# Nanobody variants against a Pseudomonas NlpC/P60 protein

The target was an NlpC/P60 domain-containing protein from Pseudomonas.

Target sequence: MHRLLQSARQLVGTPYRWGGTSAKTGFDCSGLLVYLFRKEIGLELPRTTRSMIHQKHRQVPRHALKPGDAVFFSHNGGARVSHVGLYLGDDRFIHAPRSGKTVRIDSLSNSYWDRNFTTARRFRH

Starting nanobody, numbered sequentially rather than by an antibody scheme: EVQLVESGGGLVQPGGSLRLSCAASGFTFSKYFMSWVRQAPGKGLEWIGRIGYSGGANYNPSLESLVTISRDNSKNTLYLQMNSLRAEDTATYYCARVNAFIISDNPRLKIDVWGQGTTVTVSS

Predicted starting complex, target first:
Amino acid sequence: MHRLLQSARQLVGTPYRWGGTSAKTGFDCSGLLVYLFRKEIGLELPRTTRSMIHQKHRQVPRHALKPGDAVFFSHNGGARVSHVGLYLGDDRFIHAPRSGKTVRIDSLSNSYWDRNFTTARRFRH
Amino acid sequence: EVQLVESGGGLVQPGGSLRLSCAASGFTFSKYFMSWVRQAPGKGLEWIGRIGYSGGANYNPSLESLVTISRDNSKNTLYLQMNSLRAEDTATYYCARVNAFIISDNPRLKIDVWGQGTTVTVSS
């Protein structure tokens, strides 16, 4: 767990790349998590945000989030999840936000991320 | 026991304003998304909006200019401010708690606890 979070923080500033799973060339939102879990945990996650939530994993309510949980977002918190990040603790998460941006840390306390939060999953310890 | 108790309803003239309150008890209020829903006489339920843990709100687009949802986590209280009220805003207004585990595009299906409702009548 510590190595997962440490590796994630070192990726701040890495470019967004649609379909990306590489620290060298960039990540999209799910690709960042695929890379980190493969590298630091040895766990192969599904490639897409939607595939990640369709697997039968432990659902985590917002109040029980722990560092290393995956946090998922959709427009107005609906069923069509479109974004994922890695929870770091203290309402913070790291993610590849969108084209033209870089991997960064944002807050679940920010009104945009607060209102669009949908669900969370815990894949492994 | 989980409870949601609305207050602040009553008779108001067209064009007027009203603030509804909802007192929450029996659960950790600050850990839940909360919602307002209304039901006009003889009509179905109409979702008004939802507010996140830290105050980020989403609204029914048809009502967004008329309502504001806020919360005070230190007082376990949810608020609905309504402005420029019209006769069609006559309804029973329900405070609601959003379930932490339900994923749905229908925001009313995500509600696991309902308040008793408070009635707002907009009439001359």

All structures and effects on binding described here were predicted computationally, and none was measured in a laboratory.

## 1. F33K

The swap F33K, in the binder's CDR1, was predicted to improve binding greatly. Phe33 had only grazed target Asp114, Arg115 and Phe117, whereas Lys33 hydrogen-bonded to the backbone of Arg115 and Phe117. Its amine can donate to carbonyl oxygens as a phenyl ring cannot, which probably outweighed the loss of bonds from binder Arg50 and Asn58 to the Arg115 backbone. This candidate became the current lead.

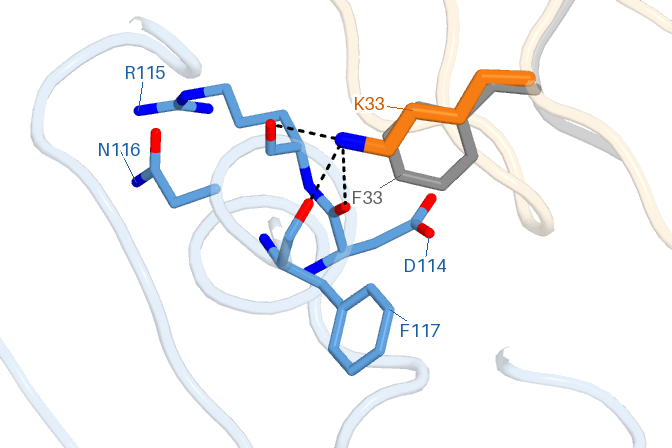
F33K beside target Asp114, Arg115, Asn116 and Phe117, with the old side chain gray, the new one orange and target residues blue. Dashes in these pictures mark polar contacts in a single prediction; a bond that most other predictions lack is treated as absent in the text.

## 2. R50L/G56Y

With R50L/G56Y in CDR2, predicted binding was far weaker. In the current lead, Arg50 hydrogen-bonded to the backbone of target Gly77, and the Gly56 backbone to target Asp114. The candidate could not be placed reliably on the target. Leucine's lack of a side-chain donor or tyrosine's bulk could have been responsible, but their effects were not separated.

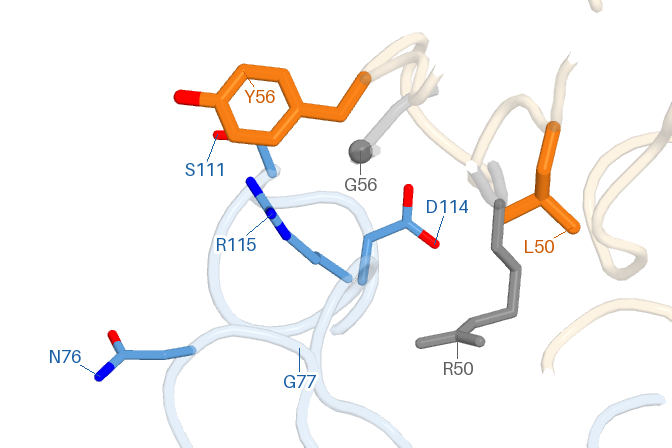
R50L/G56Y with target Asn76, Gly77, Ser111, Asp114 and Arg115.

## 3. A100P/R108L

The calculation favored the CDR3 pair A100P/R108L, and both swaps were carried forward. Neither original residue had held a consistent contact with the target. Pro100 just brushed target Thr118, and Leu108 remained unengaged, so the contacts explained little. Proline may have stiffened the loop in a useful shape, although neither swap could be credited alone.

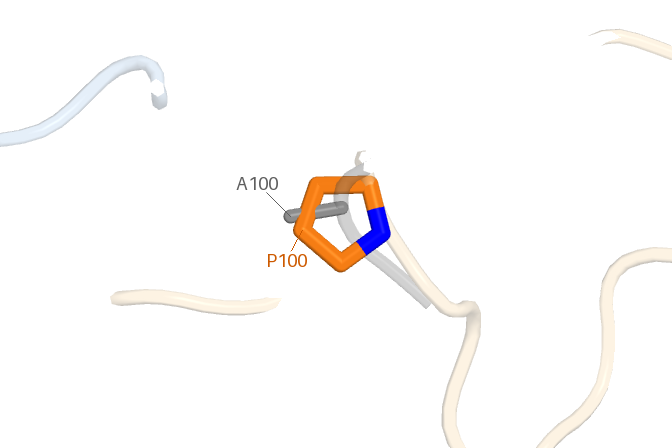
A100P, with no target residue near enough to be drawn.

## 4. G52R/F101M

Combining G52R in CDR2 with F101M in CDR3 was predicted to impair binding severely. Gly52 had lain lightly against target Asp114, while Phe101 rested on target Gln59 and Pro61. No dependable binding arrangement emerged for the candidate. Arginine may have crowded a space suited to glycine, or methionine may have been a poor substitute for a flat ring.

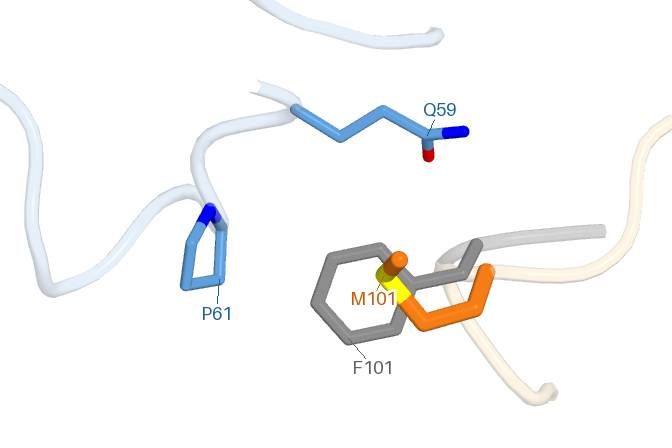
F101M near target Gln59 and Pro61, with the candidate overlaid on the earlier design's pose.

## 5. N58D

N58D, in CDR2, was disfavored by the calculation. In the current lead, Asn58 lay against target Asn76 and Arg115 and again showed a hydrogen bond to the Arg115 backbone. Asp58 kept the packing but lost the bond. Aspartate has nearly the same shape but cannot donate to a carbonyl, a plausible reason for the decline despite the positive target residue nearby.

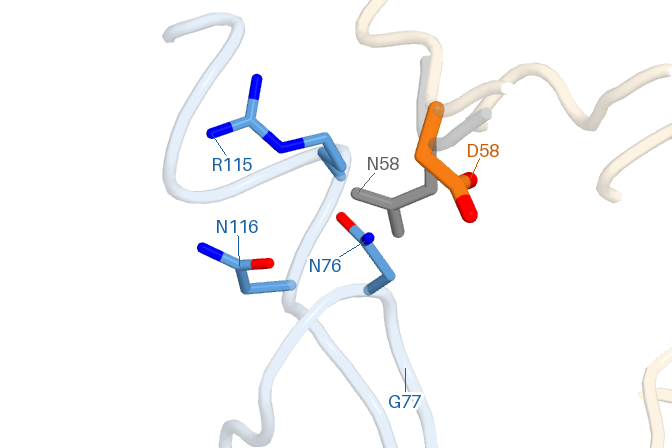
N58D with target Asn76, Gly77, Arg115 and Asn116.

## 6. K33E

After the CDR1 charge reversal K33E, predicted binding was much weaker. Lys33 had bonded to the backbone of target Arg115 and Phe117, but Glu33 found no stable contact, as expected of a carboxylate facing carbonyl oxygens. Binder Arg50 moved its bond from the backbone of target Asn76 to that of Arg115. New packing of binder Pro100 on target Pro61 and a backbone bond from binder Phe101 to target Gln59 did not compensate.

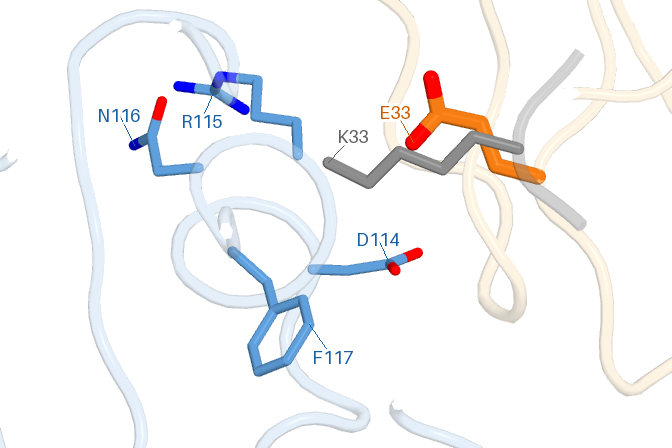
K33E with target Asp114, Arg115, Asn116 and Phe117.

## 7. S54H

The CDR2 swap S54H was predicted to impair binding. Ser54 had sat against target Asp114 and bonded to it through its own backbone. His54 preserved these contacts, added hydrogen bonds to target Arg62 and Asp91, and leaned on target Ser109. The contacts therefore did not explain the outcome, and a richer set of interactions was no guarantee of a better prediction.

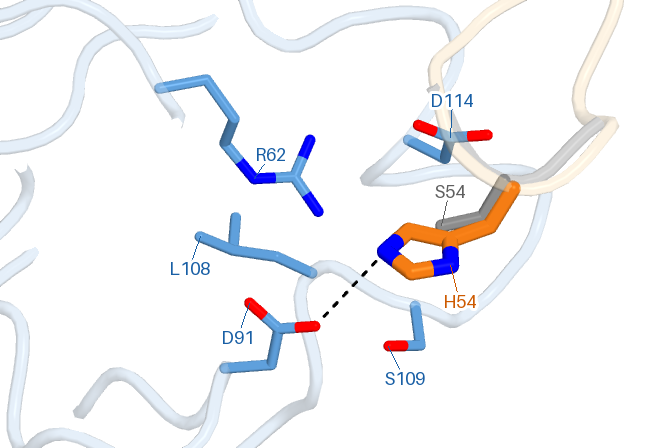
S54H among target Arg62, Asp91, Leu108, Ser109 and Asp114.

## 8. K33R

K33R, which retained the positive charge in CDR1, gave weaker predicted binding. Lys33 had reached the backbone of target Arg115 and Phe117, whereas Arg33 bonded only to that of Phe117. Charge alone was apparently insufficient, and lysine's compact amine probably fitted among these carbonyls better than the broad, planar guanidinium group.

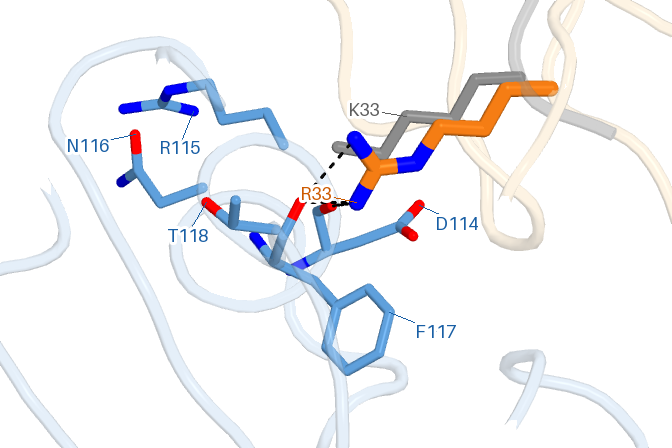
K33R alongside the target stretch from Asp114 to Thr118.

## 9. R50H

The calculation strongly disfavored R50H in CDR2. Arg50 had hydrogen-bonded to the backbone of target Asn76. His50 bonded to the backbone of target Arg115 instead, and binder Asn58 gained a bond to Arg115 as well. The shorter, mostly neutral histidine thus left the Asn76 loop, suggesting that arginine's reach or charge mattered more than the replacement bonds.

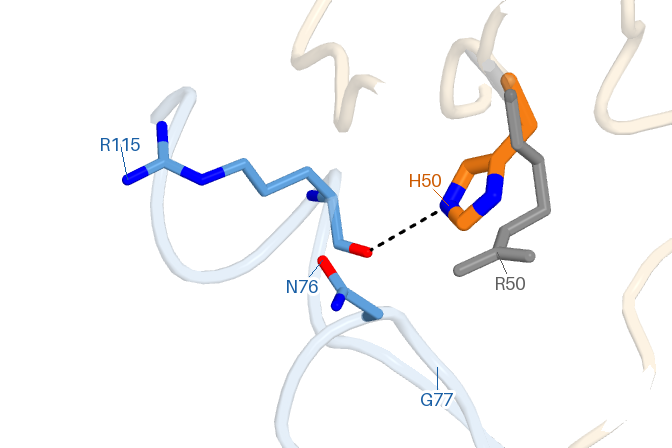
R50H with target Asn76, Gly77 and Arg115.

## 10. G56Y/D105N

G56Y/D105N, spanning CDR2 and CDR3, was predicted to impair binding greatly. The Gly56 backbone had bonded to target Asp114, and Asp105 had packed against target Ala79 and bonded to its backbone. The candidate's position on the target was too uncertain to assign new contacts. Both candidates containing Tyr56 fared badly, which cast suspicion on bulk there, but that swap was never examined alone.

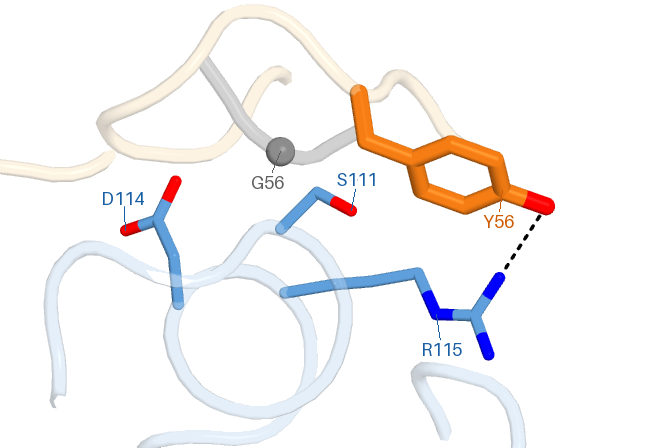
G56Y with target Ser111, Asp114 and Arg115.

## 11. Y53H

Predicted binding became far weaker with Y53H in CDR2. Like tyrosine, His53 rested against target Arg62 and bonded through its backbone to target Asp114. Elsewhere, binder Ser54 gained a hydrogen bond to Arg62, while binder Lys33 lost its bond to the backbone of target Arg115. That loss and the smaller ring may have contributed, though the contacts at position 53 itself did not account for so large an effect.

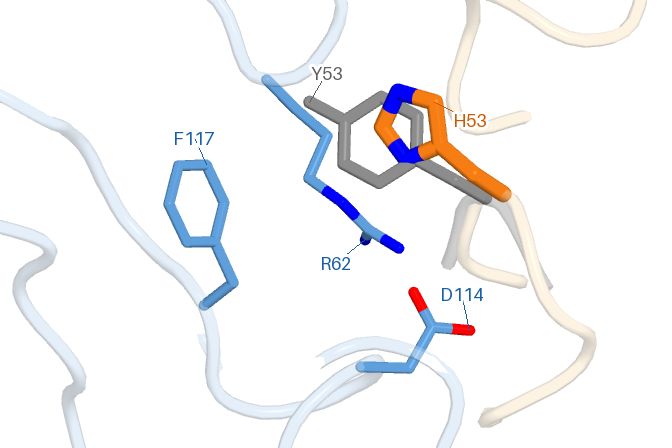
Y53H with target Arg62, Asp114 and Phe117.

## 12. R50K/F101S

The candidate carrying R50K/F101S, in CDR2 and CDR3, was heavily disfavored by the calculation. Arg50 had bonded to the backbone of target Asn76, and Phe101 had covered target Gln59 and Pro61. No trustworthy complex was obtained after the swaps. Lysine offers less reach and fewer donors than arginine, and serine lacks phenylalanine's nonpolar surface, so either could have contributed.

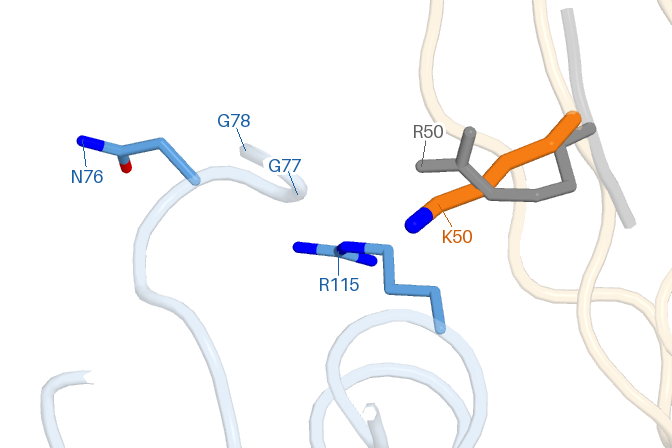
R50K with target Asn76, Gly77, Gly78 and Arg115.

## 13. K31H

K31H, in CDR1, gave stronger predicted binding and was incorporated into the current lead. Lys31 and His31 both packed against target His63, so no new partner explained the gain. An imidazole ring may have lain more snugly against another histidine, or removing a positive charge near target Arg62 may have eased repulsion.

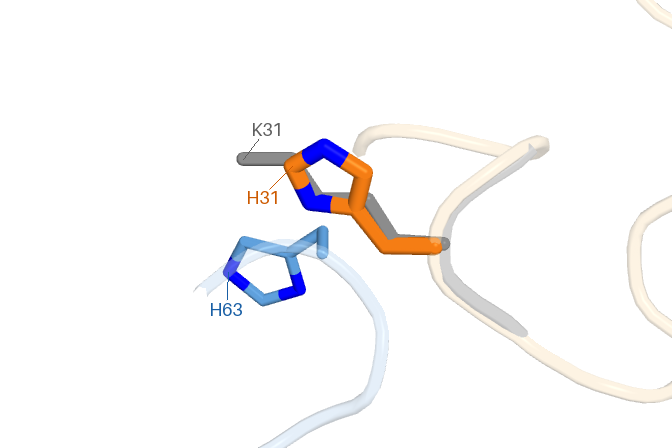
K31H next to target His63.

## 14. Y53K

The CDR2 swap Y53K was predicted to impair binding sharply. In the current lead, Tyr53 lay against target Arg62 and Phe117, with its backbone bonded to target Asp114. The lysine candidate had no convincing placement. It removed an aromatic surface and would have brought a positive charge close to Arg62, both plausible penalties.

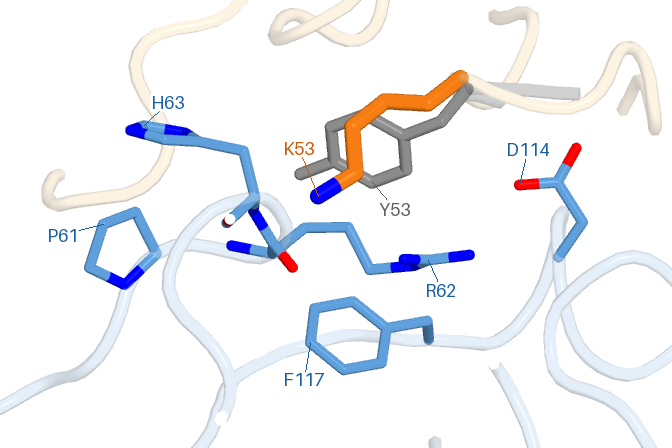
Y53K, overlaid on the earlier design's pose, with target Pro61, Arg62, His63, Asp114 and Phe117.

## 15. Y53H with His31 present

Applied to the current lead containing His31, Y53H was disfavored by the calculation, though less severely than before. His53 kept the packing on target Arg62 and the backbone bond to target Asp114, and both it and binder Ser54 gained hydrogen bonds to Arg62. However, tyrosine's packing against target Phe117 disappeared. The larger ring appeared to be worth more here than additional polar contacts.

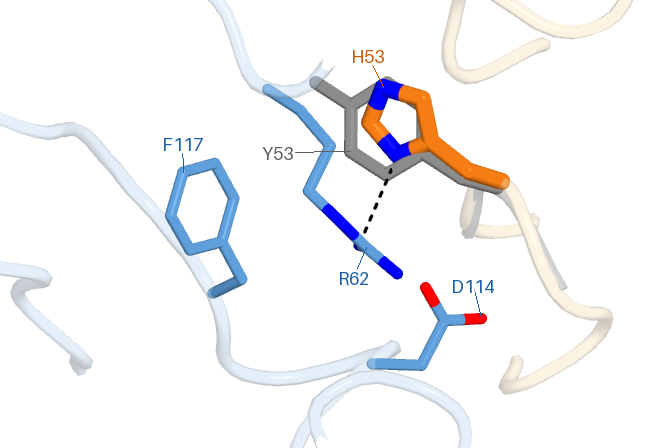
Y53H beside target Arg62, Asp114 and Phe117.

## 16. P107H

P107H, in CDR3, left predicted binding essentially unchanged. Pro107 had made no persistent contact, and His107 only skimmed target Asn76, consistent with a position at the edge of the interface. The current lead kept proline.

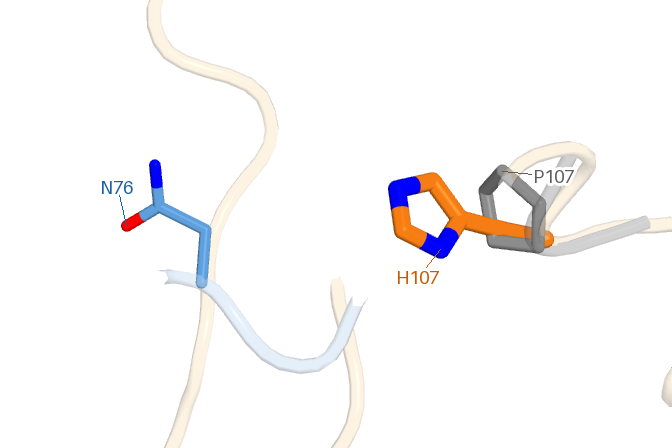
P107H near target Asn76.

## Final design and target preferences

The best design overall was candidate 13, which carried K31H/F33K/A100P/R108L. Its predicted binding was far stronger than that of the starting nanobody, and its interface was modelled with confidence.

Final sequence: EVQLVESGGGLVQPGGSLRLSCAASGFTFSHYKMSWVRQAPGKGLEWIGRIGYSGGANYNPSLESLVTISRDNSKNTLYLQMNSLRAEDTATYYCARVNPFIISDNPLLKIDVWGQGTTVTVSS

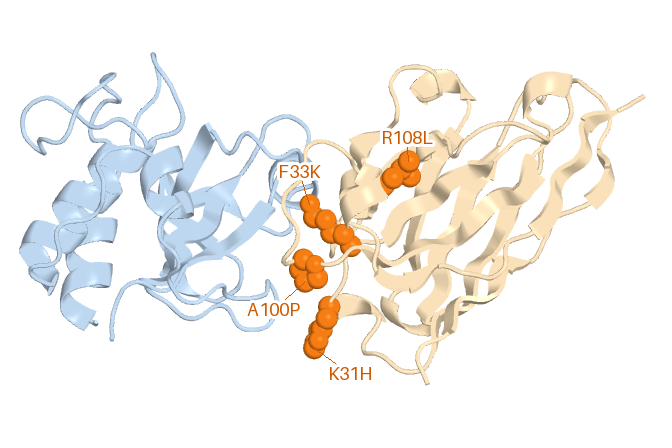
The whole final complex, with the target pale blue, the binder pale orange and side chains that differ from the start as orange spheres.

The predictions favored a binder that offered well-placed hydrogen-bond donors to exposed target backbone. Lys33, which reached the backbone of target Asp114, Arg115 and Phe117 in the final design, was preferred to phenylalanine, glutamate and arginine. Long, positive Arg50, bonded to the backbone of target Asn76, was preferred to histidine, and neutral Asn58 to aspartate.

The binder backbone from Tyr53 to Gly56 gathered around target Asp114. Here the predictions favored a large aromatic ring at position 53, against target Arg62 and Phe117, and a small serine at 54. They also favored histidine over lysine at binder position 31, against target His63.

In CDR3, Phe101 supplied an aromatic surface for target Gln59 and Pro61, and Ile103 an aliphatic one for target Ala79, Thr118 and Thr119. Binder Asp105 and Lys110 bonded to the backbone of target Ala79 and Gly77, respectively. None of these binder residues was varied alone, and Pro100 and Leu108 were favored only as a pair.

The calculations argued against a negative charge at binder position 33 or 58, histidine or lysine at 53, and histidine at 50 or 54, even where new hydrogen bonds appeared. Less certainly, because the swaps came in pairs, they also disfavored bulky replacements for Gly52 or Gly56 and loss of the Phe101 ring.